Scientist: The target is the rRNA adenine N-6-methyltransferase of Streptococcus sanguinis: MKKNIKYSQNFLTNEKVLNQIIKQLNLKETDTVYEIGTGKGHLTTKLAKISKQVTSIELDSHLFNLSSEKLKLNIRVTLIHQDILQFQFPNKQRYKIVGSIPYHLSTQIIKKVVFESHASDIYLIVEEGFYKRTLDIHRSLGLLLHTQVSIQQLLKLPAECFHPKPKVNSVLIKLTRHTTDVPDKYWKLYTYFVSKWVNREYRQLFTKNQFHQAMKHAKVNNLSTVTYEQVLSIFNSYLLFNGRK

The starting minibinder is: MSEREREARRELRELIPALRRTNLREVEEEVDGDIVVIYVVGARGSGKYVIKLEDGIEEQRRKIEHFVRQQ

Every structure and binding effect here is computed rather than measured.

Is there any binding benefit from p.Lys63Arg with p.His66Phe? In the binder's second helix, Lys63 hydrogen-bonds to target Gln53, Thr55 and Thr78, and His66 to the backbone of target Gln88.

Colleague: Yes, a predicted benefit, so this design becomes the reference on which the next swaps are made and judged. Arg63 rests against target Gln53, and Phe66 against Gln88 and Pro90. Packing may compensate for the lost hydrogen bonds, but neither swap can be credited alone.

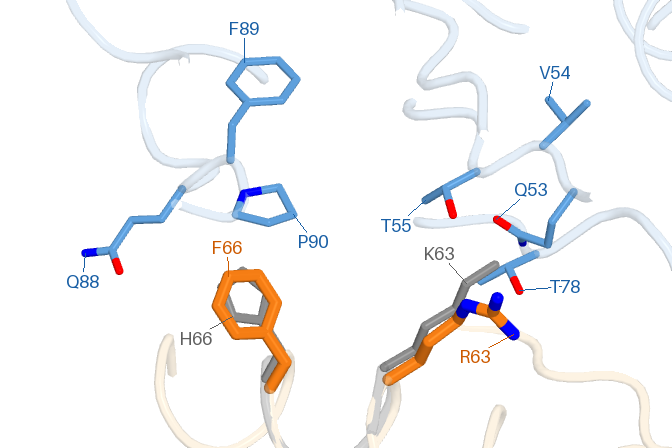
The swaps p.Lys63Arg and p.His66Phe by target Gln53, Gln88 and Pro90, with old side chains gray, new ones orange and target residues blue. The close-ups each come from a single predicted structure, whose polar contacts are dashed; the text counts only contacts that most of the models share.

Scientist: How would you characterise the impact of p.Lys52Glu and p.Arg63His on the bound state? Binder Lys52, in the third strand, touches target Ile75, while Arg63 meets target Gln53.

Colleague: It is predicted to be greatly destabilised, and the reference stays. No reliable pose emerges, so contacts cannot explain it. Losing positive charge at both positions may contribute.

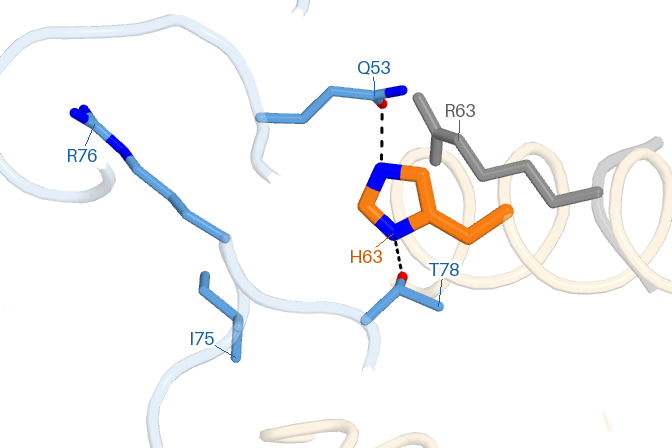
The swap p.Arg63His with target Gln53, Ile75, Arg76 and Thr78.

Scientist: Which way does affinity move with p.Glu5Ala and p.Arg44Lys? Glu5, in the binder's first helix, has no lasting target contact, and loop residue Arg44 only grazes target His81, Gln82 and Gln86.

Colleague: Predicted affinity stays about where it is, and neither swap is kept. Lys44 settles against target Gln82, apparently too small a gain to matter.

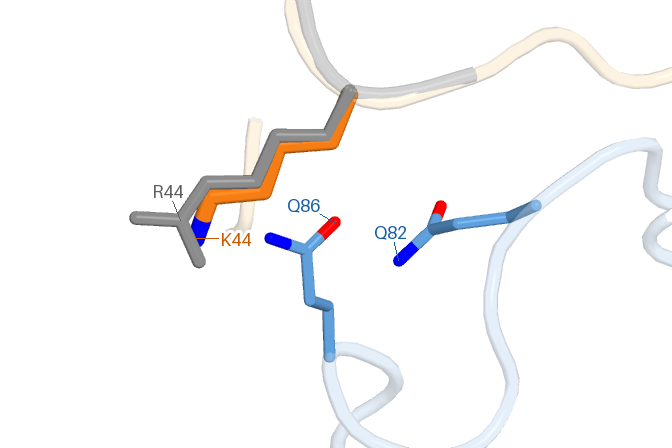
The swap p.Arg44Lys beside target Gln82 and Gln86.

Scientist: Would binding suffer with p.Glu59Gln, p.Phe66His and p.Phe67His? Along the binder's second helix, Glu59 brushes target Lys52, Phe66 lies against target Gln88 and Pro90, and Phe67 covers target Ile80.

Colleague: Yes, predicted binding suffers badly, so the reference stands. There is no dependable pose to inspect. Putting a more polar ring against target Ile80 is a plausible cause, though it isn't tested alone.

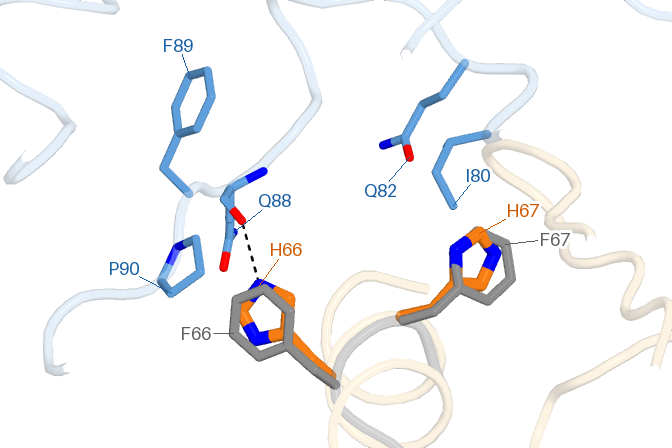
The swaps p.Phe66His and p.Phe67His near target Ile80, Gln88 and Pro90.

Scientist: Say whether p.Gly45Ala with p.Lys48Met raises binding. Binder loop residue Gly45 skims target His81 and Gln82. Third-strand Lys48 lies along target Ser68, Lys72 and Leu79, hydrogen-bonds to the backbones of Ser68, Leu71 and Lys72, and pairs backbones with Leu79.

Colleague: It doesn't; computed binding is essentially flat, and the reference is unchanged. Ala45 touches target Gln82. Met48 keeps the packing and backbone pairing, which suggests that lysine's side-chain hydrogen bonds are dispensable.

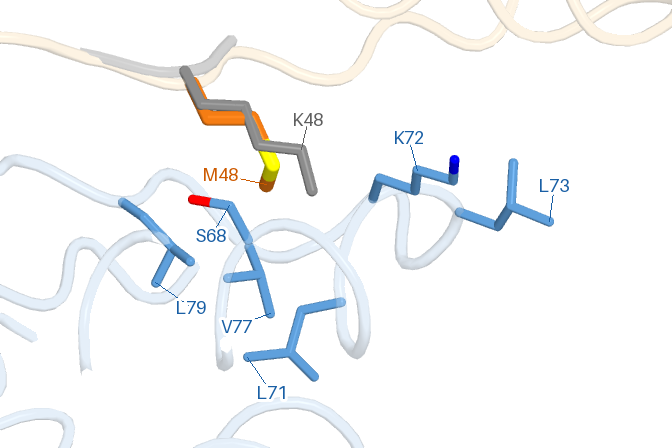
The swap p.Lys48Met among target Ser68, Leu71, Lys72 and Leu79.

Scientist: How do p.Ser46Ile, p.Lys48Met and p.Tyr49Phe alter the interaction? All sit in the binder's third strand, where Ser46 pairs backbones with target His81, Lys48 has the contacts just described, and Tyr49 touches target Thr78.

Colleague: The modelled interaction is enhanced, and all three enter the reference. Ile46 keeps the pairing and adds packing against target Phe64 and His81, while Met48 and Phe49 pack as their predecessors do. Isoleucine suits a strand and offers those rings a nonpolar surface, so it is the likeliest contributor, though not isolated.

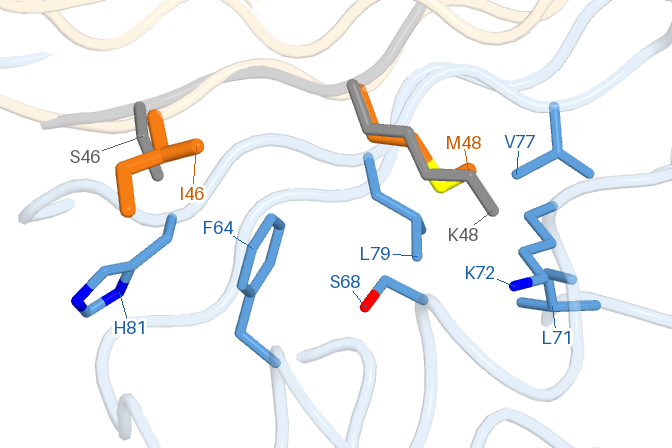
The swaps p.Lys48Met and p.Ser46Ile with target Phe64, Lys72, Leu79 and His81.

Scientist: Any benefit from p.Glu29His with p.Arg44Lys? Glu29, in the binder's first strand, makes no consistent contact, and Arg44 is just within reach of target His81, Gln82 and Gln86.

Colleague: None. The pair is a slight predicted liability and is dropped. His29 finds no partner, and Lys44 again meets target Gln82. Binder Asp32 and Ile35 lose touch with target Leu73, which might explain the dip.

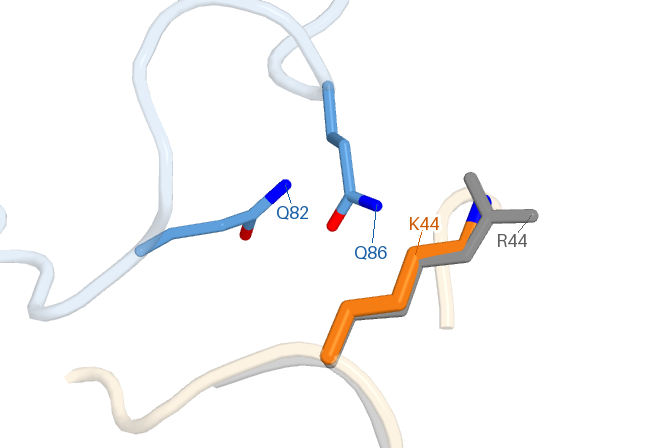
The swap p.Arg44Lys near target Gln82 and Gln86.

Scientist: What happens to the bound state with p.Ala18Glu, p.Val37Thr and p.Gly45Ala? In the binder, first-helix Ala18 has no regular target partner, second-strand Val37 leans on target Lys72, and Gly45 grazes target His81 and Gln82.

Colleague: It is practically unaltered in the prediction, so none is carried forward. Glu18 stays unengaged, Thr37 adds a hydrogen bond to the backbone of target Lys72, and Ala45 contacts target Gln82. The new bond may only repay the cost of taking a hydroxyl out of water.

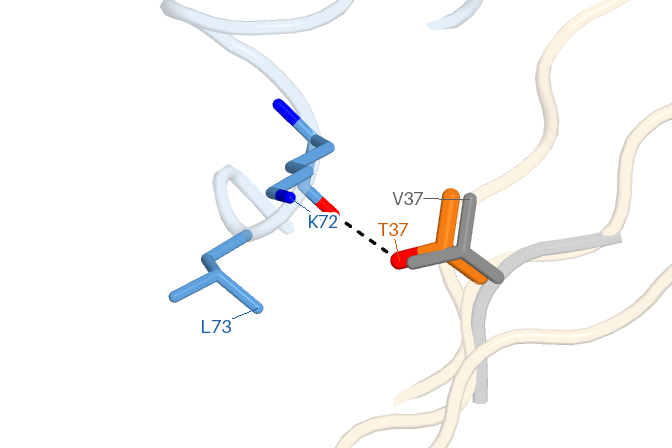
The swap p.Val37Thr beside target Lys72 and Leu73.

Scientist: Where does affinity go with p.Ala8Ser, p.Asp32Tyr, p.Arg44Lys and p.Lys52Arg? Binder Ala8, in the first helix, lacks a steady contact. First-strand Asp32 touches target Leu73, Arg44 brushes the area around target Gln82, and binder Lys52 rests on target Ile75.

Colleague: Upward, by prediction, and all four join the reference. Tyr32 lies against target Lys72 and Leu73 and hydrogen-bonds to Lys72. Ser8 remains unengaged, Lys44 meets target Gln82, and Arg52 stays on Ile75. Tyrosine suits a lysine, offering a ring for its hydrocarbon stem and a hydroxyl for bonding. That may drive the gain, since earlier designs with Lys44 show none, but the swaps aren't separated.

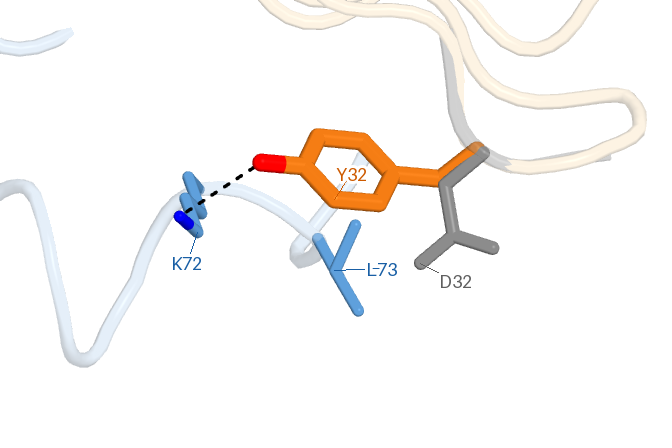
The swap p.Asp32Tyr with target Lys72 and Leu73.

Scientist: If p.Met48Lys and p.Phe66His restored those starting residues, would binding suffer? Met48 lies across target Ser68, Lys72 and Leu79, and Phe66 now touches only target Pro90.

Colleague: No, it is expected to hold steady, and the reference stays. Lys48 hydrogen-bonds to target Ser68 and Lys72, and His66 to the backbone of target Gln88, while binder Glu30 and Tyr32 lose their hold on Lys72. The exchanges seem to cancel. This also suggests that His66 is not the main problem in the earlier design containing His67.

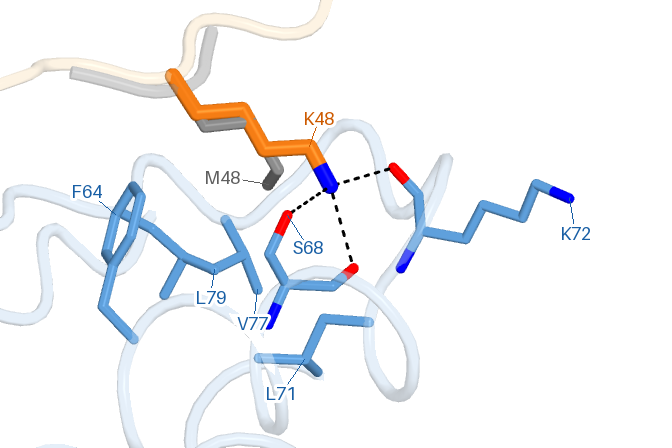
The swap p.Met48Lys among target Ser68, Lys72 and Leu79.

Scientist: Do p.Tyr32Leu, p.Phe66Asp and p.Gln70Ile raise binding? Tyr32 engages target Lys72 and Leu73, and Phe66 target Pro90. Second-helix Gln70 lies against target Phe87 and Gln88, hydrogen-bonding to the latter's backbone.

Colleague: They don't; they lower predicted binding and are set aside. Leu32 and Ile70 keep the packing, but their side chains cannot hydrogen-bond. Asp66 leaves target Pro90 and scarcely reaches Gln93. Either the missing bonds or the loss of a ring at 66 could be responsible.

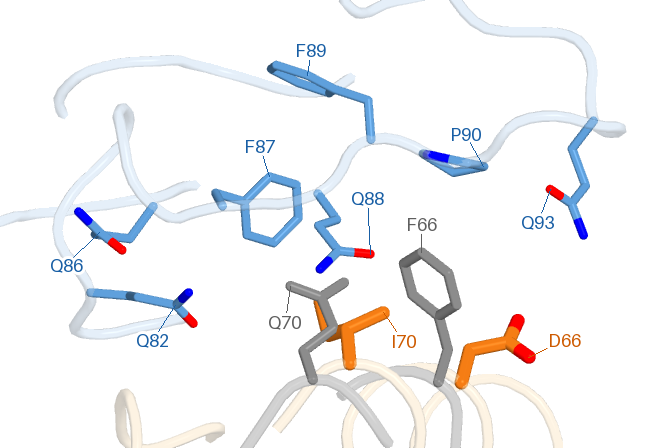
The swaps p.Gln70Ile and p.Phe66Asp near target Phe87, Gln88, Pro90 and Gln93.

Scientist: State how p.Tyr39His, p.Arg63Ser and p.Phe67Tyr alter the interaction. Tyr39, in the binder's second strand, skims target Ser68 and Lys72. Arg63 sits on target Gln53, and Phe67 on target Ile80.

Colleague: The computed interaction is diminished, so the reference holds. His39 and Ser63 make no lasting contact, while Tyr67 keeps target Ile80 and hydrogen-bonds to Gln82. Serine is probably too short to reach target Gln53, although binder Glu30 also loses its salt bridge to target Lys72, and any of the swaps could contribute.

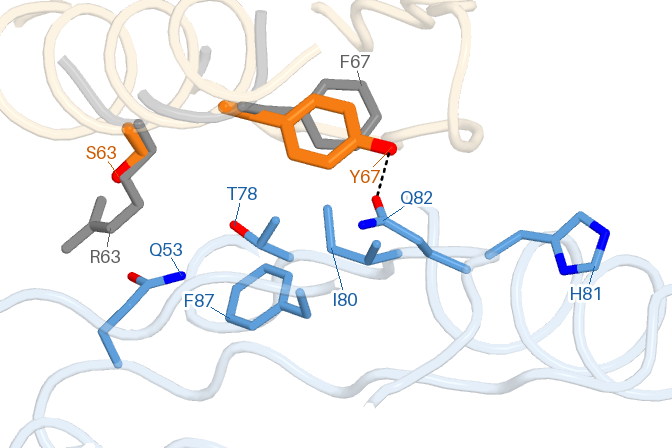
The swaps p.Phe67Tyr and p.Arg63Ser with target Gln53, Ile80 and Gln82.

Scientist: Is anything gained from p.Lys44Leu, p.Gly45His and p.Ile46Asn? Lys44 contacts target Gln82, Gly45 lightly touches target His81 and Gln82, and Ile46 nestles against target Phe64 and His81.

Colleague: No. They are a large predicted liability and aren't kept. His45 gains packing on target Ile80 and Gln82 and a hydrogen bond to Gln82, but Leu44 disengages and Asn46 retains only the backbone pairing. Uncovering target Phe64 may be costly, and replacing glycine with a bulky residue may strain the loop.

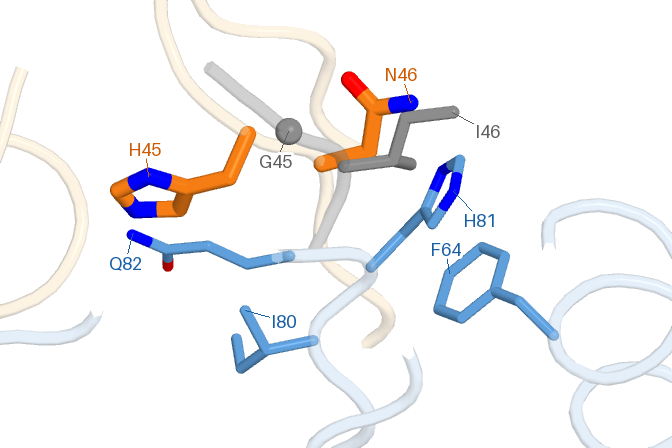
The swaps p.Ile46Asn and p.Gly45His by target Phe64, Ile80, His81 and Gln82.

Scientist: How do p.Met48Arg and p.Gln60Leu affect the bound state? Met48 spans target Ser68, Lys72 and Leu79, while second-helix Gln60 hardly reaches target Gln53, Ile75 and Thr78.

Colleague: Its modelled stability is about the same, and the reference remains. Arg48 keeps methionine's contacts, reaches target Phe64 and bonds to the backbone of Lys72. Leu60 has no stable partner. Binder Glu30 and Tyr32 lose their polar links to target Lys72, as they do with Lys48, so a positive charge here may cost as much as it adds.

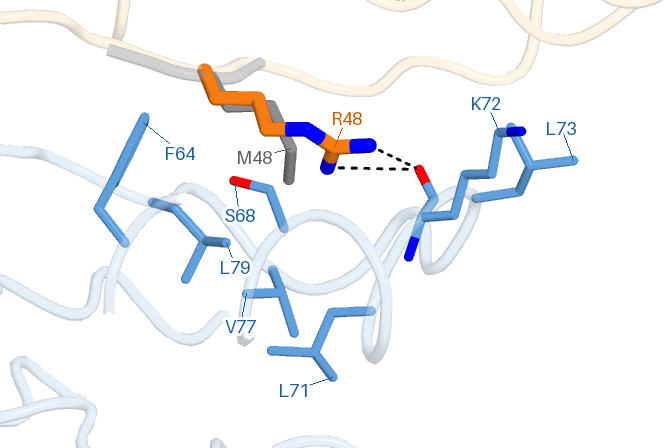
The swap p.Met48Arg among target Phe64, Ser68, Lys72 and Leu79.

Scientist: Which direction does affinity take with p.Glu59Asp and p.Phe66Tyr? Binder Glu59 now forms a salt bridge with target Lys52, and Phe66 rests on target Pro90.

Colleague: Neither; predicted affinity stays roughly put, as does the reference. The shorter Asp59 loses the bridge, while Tyr66 trades the proline contact for hydrogen bonds to the backbones of target Gln88 and Phe89. These changes may offset each other, or each may matter little.

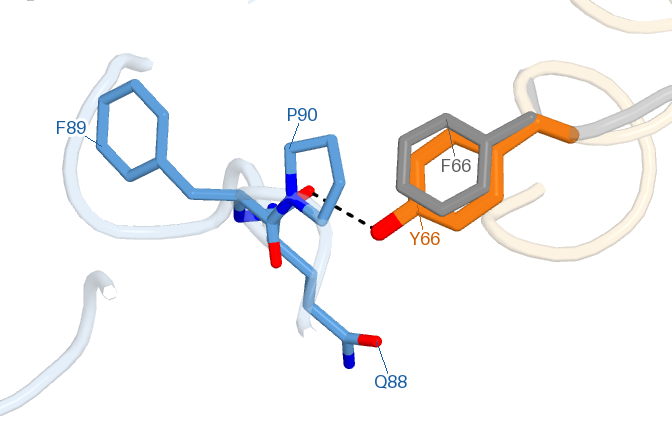
The swap p.Phe66Tyr beside target Gln88, Phe89 and Pro90.

Scientist: Would binding suffer with p.Met48Asp and p.Phe67Asn? Met48 lies along target Ser68, Lys72 and Leu79, and Phe67 against target Ile80.

Colleague: Yes, severely in the prediction, and both are discarded. The binder's placement is too uncertain to read contacts from. Short polar side chains presumably cannot replace the packing on target Leu79 and Ile80.

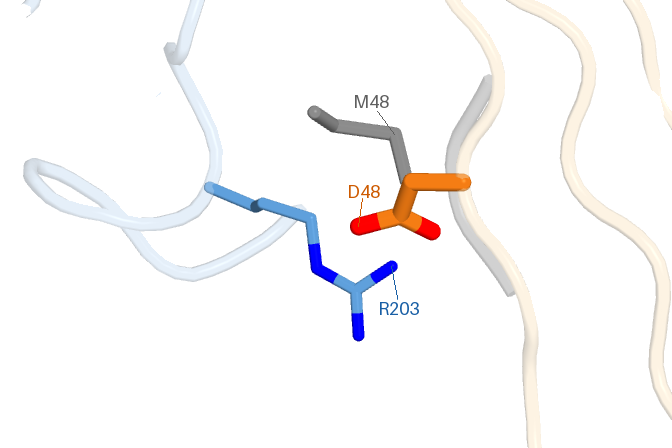
The swap p.Met48Asp with target Arg203, the old binder overlaid on the new pose.

Scientist: Say whether p.Met48Phe, p.Arg52Leu, p.Arg63Gly and p.Phe67Ser raise binding. Met48 and Phe67 have those same partners, while Arg52 touches target Ile75 and Arg63 target Gln53.

Colleague: They don't; computed binding falls sharply, and the reference is retained. Without a trustworthy pose, the cause is uncertain. Glycine may loosen the binder's helix, serine offers target Ile80 little surface, and a rigid ring at 48 may not fit where flexible chains do.

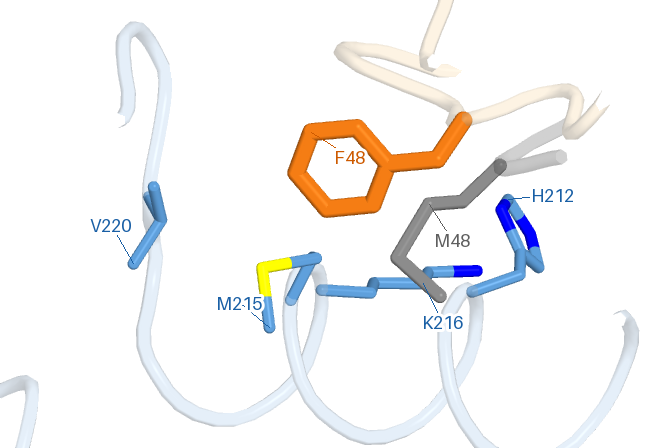
The swap p.Met48Phe with target His212, Met215, Lys216 and Val220, the old binder overlaid on the new pose.

Scientist: Which design is best overall?

Colleague: The one carrying p.Ala8Ser, p.Asp32Tyr, p.Arg44Lys, p.Ser46Ile, p.Lys48Met, p.Tyr49Phe, p.Lys52Arg, p.Lys63Arg and p.His66Phe. It is predicted to bind far better than the start, with a confidently modelled interface. Its sequence is: MSERERESRRELRELIPALRRTNLREVEEEVYGDIVVIYVVGAKGIGMFVIRLEDGIEEQRRRIEFFVRQQ

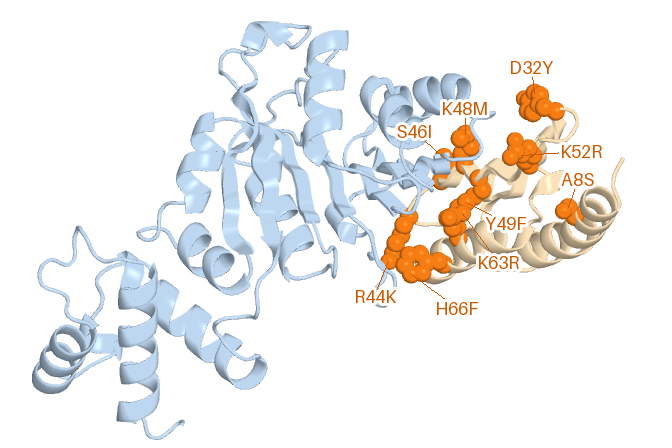
The whole final complex, with the target pale blue, the binder pale orange and side chains that differ from the start as orange spheres.

Scientist: So what does this target want from a binder?

Colleague: The predictions favor a strand that pairs backbones with target Leu79 and His81. On it, they favor a nonpolar side chain such as isoleucine at 46, facing target Phe64, and a long, flexible one at 48, where methionine, lysine and arginine all serve. Binder Phe49, Val50 and Arg52 extend the packing over target Thr78 and the Lys72 to Ile75 stretch.

Around that strand, they favor side chains that both pack and hydrogen-bond: Tyr32 at target Lys72, alongside the salt bridge from binder Glu30, and Gln70 at target Gln88. The preferred helix also sets Arg63 against target Gln53 and Phe67 against target Ile80, while position 66 accepts phenylalanine, tyrosine or histidine.

They disfavor designs with short polar residues at 46, 48 or 67, or without the long, positive side chains at 52 and 63, and an extra hydrogen bond is no guarantee of a gain. Because the swaps come in groups, each of these preferences remains an inference.